Mutating a nanobody against a Halomonas phage tail assembly protein

The starting design was a 125-residue nanobody that sat against the strands and nearby loops of a phage tail assembly protein from Halomonas, using mostly CDR2 and CDR3. All structures and binding outcomes here were computed, not measured.

Target (possibly a single domain): MDEHGTPEYLTYSGDGHCDIELDRMVTLASGVEVGALRMREPTVEDQVRHDEAKGSEAAKEIATMAHLCEMSPDDIKRLPLKSYKRLQEAYQGFLL

Starting nanobody: QVQLQESGGGLVQPGGSLRLSCAASGLTFSIKAMGWFRQAPGKEREFVAMIFRRTGLTDYADSVKGRFTISRDNGKNTVYLQMDSLKPEDTAVYYCAAGSYLSQYYREPERYDSWGQGTQVTVSS

In silico complex, binder last:
């Protein structure tokens, strides 16, 4: 946590993005390794898309995270849970 | 603004080694990642290696894995590229790059907002 209550691995920018640092290199579905992700701020349209999507709540959340990070649902499914938790924290930080 | 200064290029025989350095100055607190790209005559600029500033995680192009090592000086804004087992195909101008934001697309040169002037590496056959 920094002095503002934001985890040190999250950086929110003035242009509506959050940089999410990972604790390890992770391999995406394409085989590409990455050490960071970038999430855009969710909009009402994103919430509507989520609410109207079909599937389990878990599948809908994964699809939303994928869309916000310009990734595929398969990319998200391959993340370690620790990395996925960071995406959830980044998303919640936009709502505060 | 961030300024980058490369050094350490030169002429080397195949199988030889070189060590490149890149020193950053200016608004260096904004740097989130630093890396190296190269451009051979008649070719597009290609990714070589990068290091995430806070975590120290690294990544490499497949063509240099096991031969090149990126590192940094602790507490300073200098990165190094140790190049071992050099081949004629490594001949290129090597550019240092720094980025002020992160994403999964860090192998793309467009994700870096500061660049050095380049240093020539020539591996003569």
């Amino acid at each position: 946590m920094d002095e503002h209550g934001t985890p040190e691995y999250l950086t929110y920018s003035g242009d509506g993005h959050c940089d999410i640092e990972l604790d390890r290199m992770v391999t995406l579905a394409s085989g590409v390794e990455v050490g960071a992700l970038r999430m855009r701020e969710p909009t009402v349209e994103d919430q509507v898309r989520h609410d109207e999507a079909k599937g389990s709540e878990a599948a809908k959340e994964i699809a939303t995270m994928a869309h916000l990070c310009e990734m595929s649902p398969d990319d998200i499914k391959r993340l370690p849970l620790k990395s996925y938790k960071r995406l959830q924290e980044a998303y919640q930080g936009f709502l505060l | 603004q961030v300024q980058l200064q490369e050094s350490g290029g030169g002429l080397v025989q195949p199988g030889g080694s070189l060590r490149l350095s890149c020193a950053a100055s200016g608004l260096t607190f904004s740097i989130k990642a630093m890396g190296w790209f190269r451009q051979a005559p008649g070719k597009e600029r290609e990714f070589v290696a990068m290091i995430f500033r806070r975590t120290g995680l690294t990544d490499y192009a497949d063509s240099v894995k096991g031969r090149f090592t990126i590192s940094r000086d602790n507490g300073k804004n200098t990165v190094y590229l140790q190049m071992d087992s050099l081949k004629p195909e490594d001949t290129a101008v090597y550019y240092c790059a720094a980025g002020s934001y992160l994403s999964q697309y860090y192998r793309e040169p467009e994700r870096y907002d500061s660049w050095g002037q380049g240093t020539q590496v020539t591996v003569s056959s």

Numbering runs sequentially along each chain, with no antibody scheme. In CDR2, F52 rested on the target's G35 and A36, and L57 on its R24 and M25. CDR3 lay along target residues 33 to 38 and also reached D19, E21, C69 and E70. Each mutant was made from the running best and compared with it.

The first mutant, K32→A in CDR1, had much weaker predicted binding. The lysine had hydrogen bonded to T11 on a target strand, which alanine's methyl group cannot do. The mutant could not be placed reliably on the target, suggesting that this lysine helped anchor the complex.

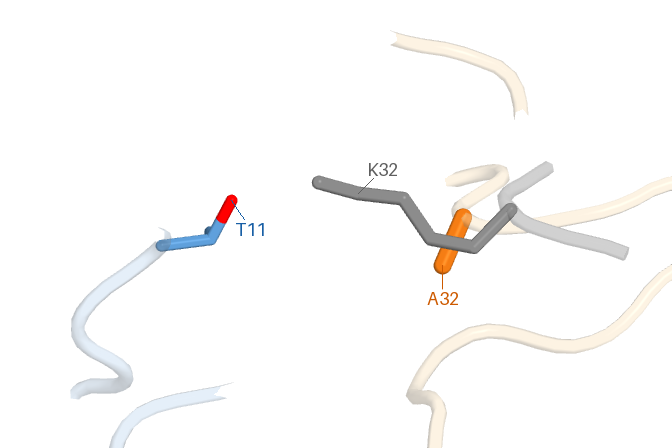
K32→A beside target T11, with the old side chain in gray, the new one in orange and target residues in blue. In every panel, a dashed line is a polar contact in that particular model; a bond that most other predictions lack is treated as absent in the text.

With Q104→M in CDR3, computed binding fell sharply. Glutamine had nestled against the target's V34 and L37, paired backbone to backbone with A36, and hydrogen bonded to the backbones of R38 and C69. Methionine is similar in size but lacks the amide, a plausible reason why no trustworthy complex emerged.

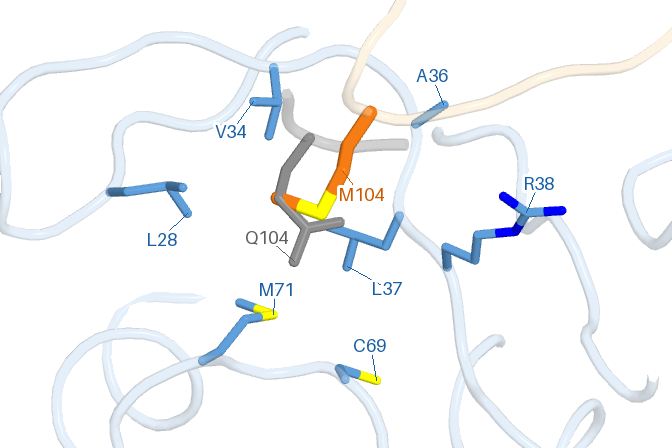
Q104→M among target V34, A36, L37, R38 and C69.

R54→S in CDR2 made predicted binding weaker. Arginine had lain against the target's E8, Y9 and E21 and formed a salt bridge with E21, despite the like charge of target R86 nearby. Serine has neither that reach nor that charge, though the mutant's placement was too uncertain to show what remained.

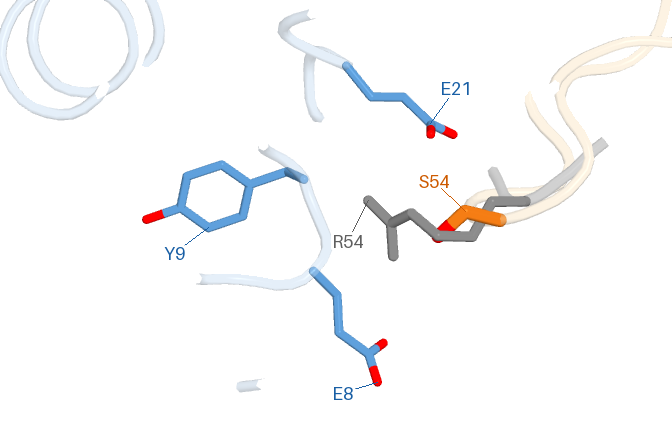
R54→S near target E8, Y9 and E21.

Computed binding went far down for S103→A in CDR3. Serine had sat against the target's R38, and the mutant had no dependable binding pose. Only a hydroxyl was removed, and that contact alone does not explain so large a loss.

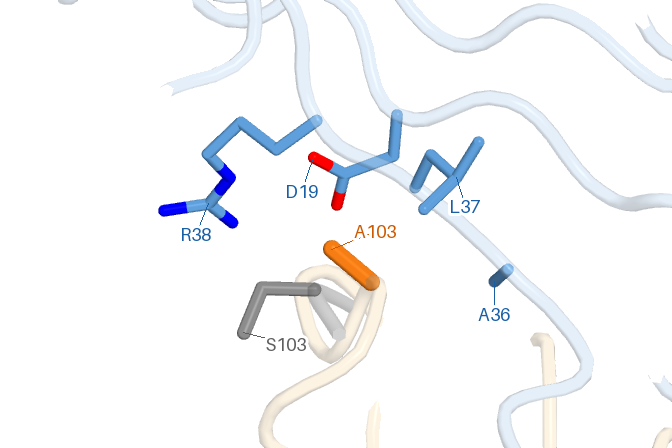
S103→A with target D19, A36, L37 and R38.

D59→G in CDR2 gave much stronger predicted binding. Aspartate had leaned on the target's M25 while holding its negative charge close to target E33. Glycine only grazed M25, but removing the acid probably relieved repulsion. Elsewhere, the nanobody's Y105 gained a hydrogen bond to E70, and its Y106 settled against E33. This mutant became the running best.

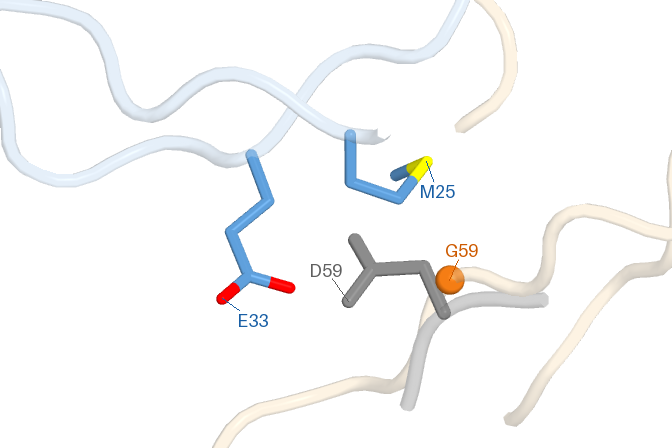
D59→G next to target M25 and E33.

For S103→R, predicted binding was far weaker, and the complex could not be modelled with confidence. The change put a long, positive side chain where serine had met the target's positive R38. Crowding or repulsion is possible, but since alanine also fared badly, the position may need something particular to a small, polar residue.

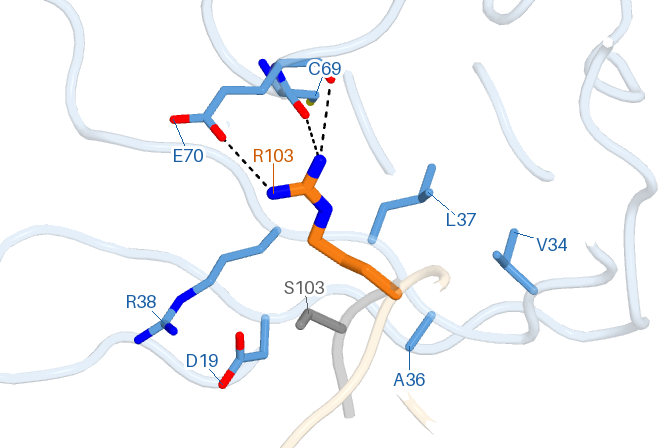
S103→R with target D19, R38 and their neighbours.

Y105→N in CDR3 left computed binding about the same. Tyrosine had hydrogen bonded to E70 in a target loop, while the shorter asparagine made no lasting contact. That bond apparently contributed little, and tyrosine stayed.

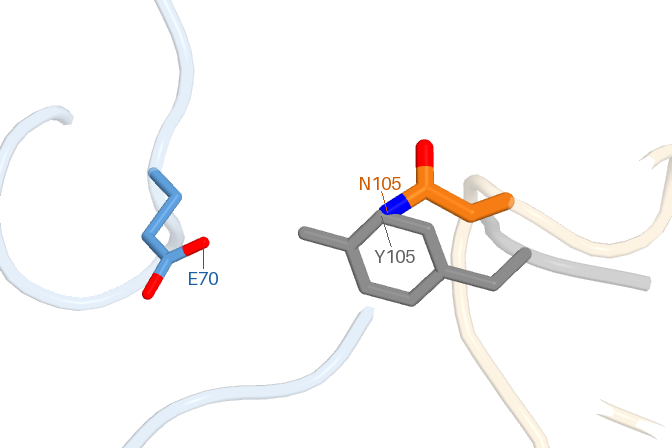
Y105→N beside target E70.

Computed binding went up with Y101→N, also in CDR3. The tyrosine had pressed against the target's R38, whereas asparagine just brushed D19 and R38. The lighter contact does not itself explain the gain, though a bulky ring may have fitted awkwardly by these charged residues. The mutation joined D59→G in the running best.

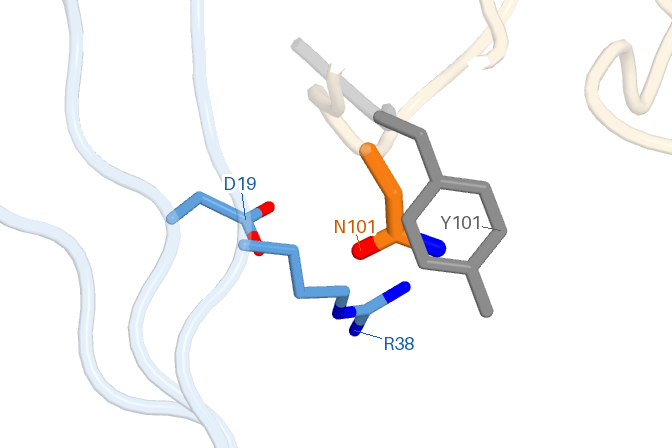
Y101→N near target D19 and R38.

At the same position, N101→E made no real difference to predicted binding. Glutamate replaced asparagine's faint contacts with a salt bridge to the target's R38, but also came close to the negative target D15. Attraction and repulsion may have cancelled, and asparagine was kept.

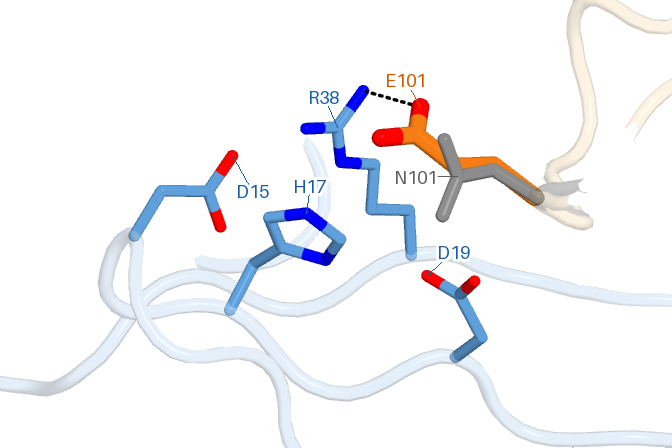
N101→E among target D15, H17, D19 and R38.

Y106→M in CDR3 made predicted binding stronger. Tyrosine had rested on the target's M25 and E33 and hydrogen bonded to the E33 backbone. Methionine had no persistent contact of its own, but K65 in the nanobody's framework now formed a salt bridge with E33. Removing the ring may have let that pair meet. This mutant took over as the running best.

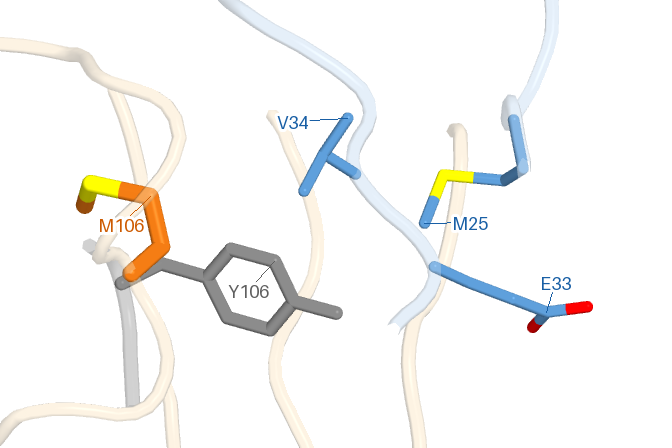
Y106→M with target M25, E33 and V34.

K32→A was then tried in this new background, and computed binding dropped steeply. As before, the side chain that hydrogen bonded to target T11 was gone and the pose was unreliable. The gains elsewhere evidently could not cover for it.

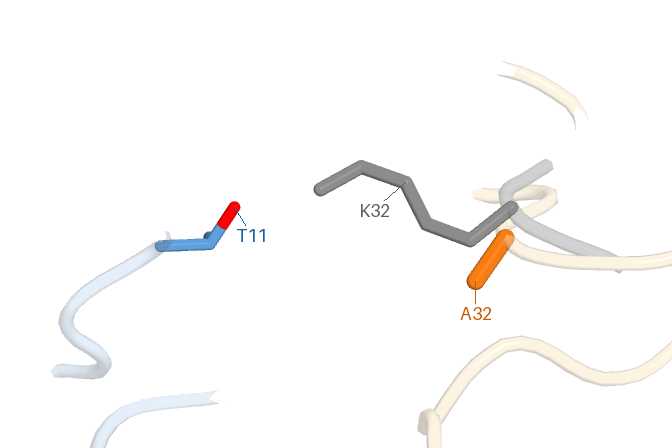
K32→A in the updated nanobody, beside target T11.

Predicted binding was much weaker for L102→W in CDR3. Leucine had fitted against the target's D19, E21 and A36, with a backbone hydrogen bond to D19. The tryptophan mutant found no convincing placement, perhaps because its rigid double ring was too large for that spot on the strands.

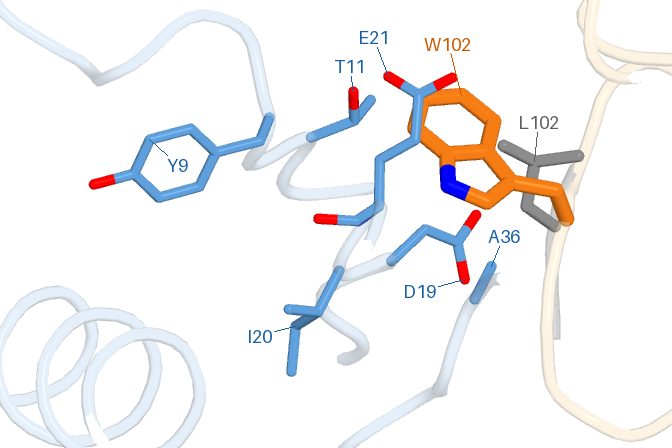
L102→W among target Y9, D19, E21 and A36.

R54→I sent computed binding a long way down. Isoleucine kept only a glancing touch on target E21, losing arginine's salt bridge there and its packing with E8 and Y9. The bridge from nanobody K65 to E33 disappeared too. Together with the serine result, this suggests that the acidic patch favored a long, positive side chain, even with R86 close by.

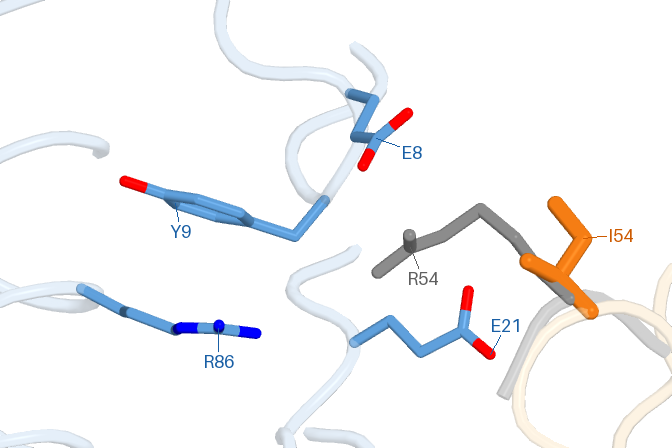
R54→I with target E8, Y9, E21 and R86.

With Q104→I, predicted binding weakened greatly. Isoleucine still touched the target's V34 and L37, but the hydrogen bonds to the backbones of A36, R38 and C69 were lost, as was nanobody Y105's bond to E70. As with methionine, a hydrophobic side chain seemed a poor substitute for the amide.

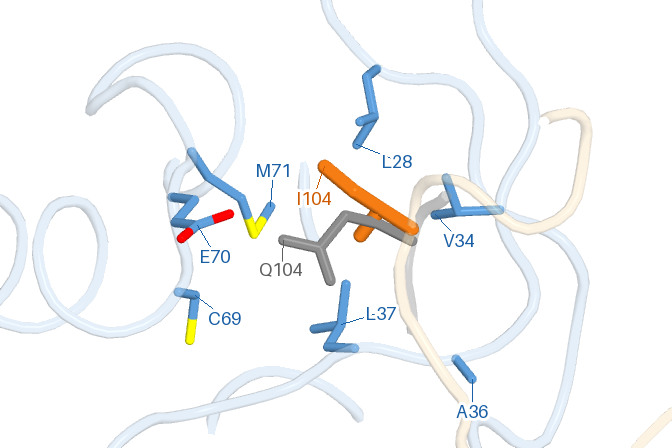
Q104→I among target V34, A36, L37 and C69.

Q104→K lowered computed binding. Lysine kept the V34 contact and the backbone pairing with A36, and it leaned on target E70 and hydrogen bonded to its backbone. It gave up L37 and the bonds to R38 and C69. Its polar tip may have replaced part of glutamine's role, which would fit a milder loss than with methionine or isoleucine.

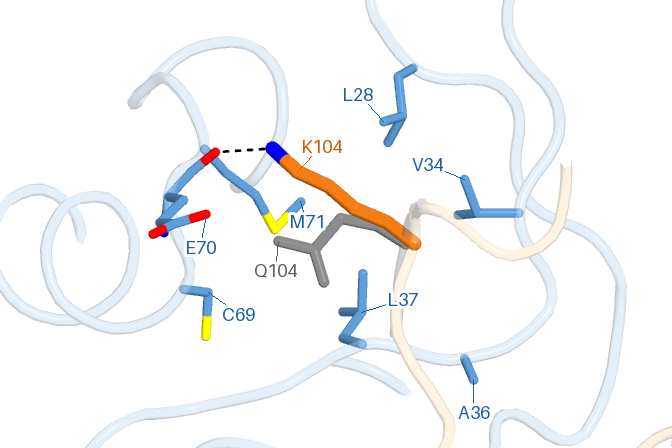
Q104→K among target V34, A36, C69 and E70.

Predicted binding was essentially unchanged by N101→S. Asparagine had been skimming the target's D19, and serine lightly touched D19 and R38. With asparagine, glutamate and serine behaving alike, the earlier gain probably came from removing tyrosine. Asparagine again stayed.

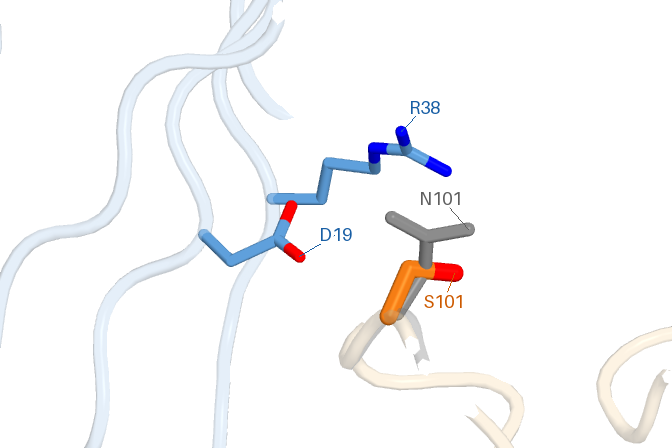
N101→S near target D19 and R38.

Q104→A produced far weaker predicted binding. Alanine retained the target's V34 and the backbone pairing with A36, but lost L37 and the bonds to R38 and C69. Nanobody R54 also slipped off Y9, and Y105 lost its bond to E70. The backbone pairing was thus not enough, and glutamine's side chain appeared to help seat the wider interface.

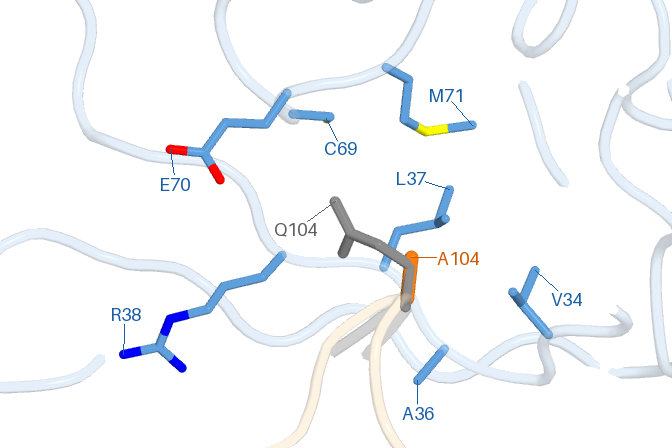
Q104→A among target V34, A36, L37, R38 and C69.

The best design overall carried D59→G, Y101→N and Y106→M. Its predicted binding was much stronger than the starting design's, and its interface was modelled with confidence.

Final nanobody: QVQLQESGGGLVQPGGSLRLSCAASGLTFSIKAMGWFRQAPGKEREFVAMIFRRTGLTGYADSVKGRFTISRDNGKNTVYLQMDSLKPEDTAVYYCAAGSNLSQYMREPERYDSWGQGTQVTVSS

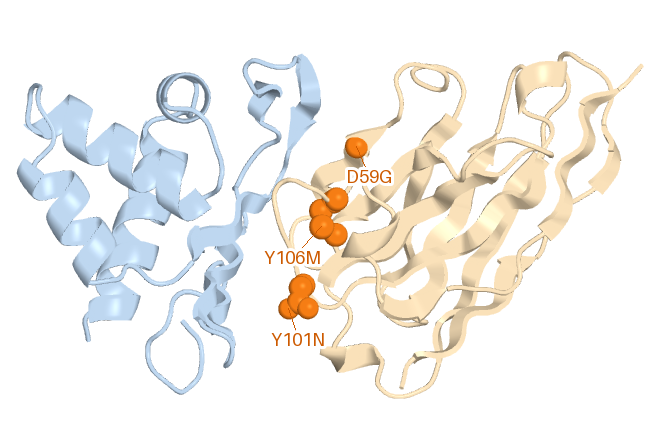
The final complex, with the target in pale blue, the nanobody in pale orange and side chains that differ from the start as orange spheres.

Against this target, the predictions favored a binder with lysine at 32 to bond with T11, arginine at 54 to pair with E21, leucine at 102 against D19, E21 and A36, and serine at 103 beside R38. They consistently preferred glutamine at 104, which combined packing on V34 and L37 with hydrogen bonds to the target's backbone. The binder's F52 and L57 also supplied packing but were never varied. Position 101 accepted several polar residues, and 105 tolerated asparagine. Near target E33, the predictions favored glycine at 59 and methionine at 106, with K65 supplying the opposite charge. They argued against an acid at 59, tyrosine at 101 or 106, tryptophan at 102, and trading the polar groups at 32, 54, 103 or 104 for hydrophobic ones.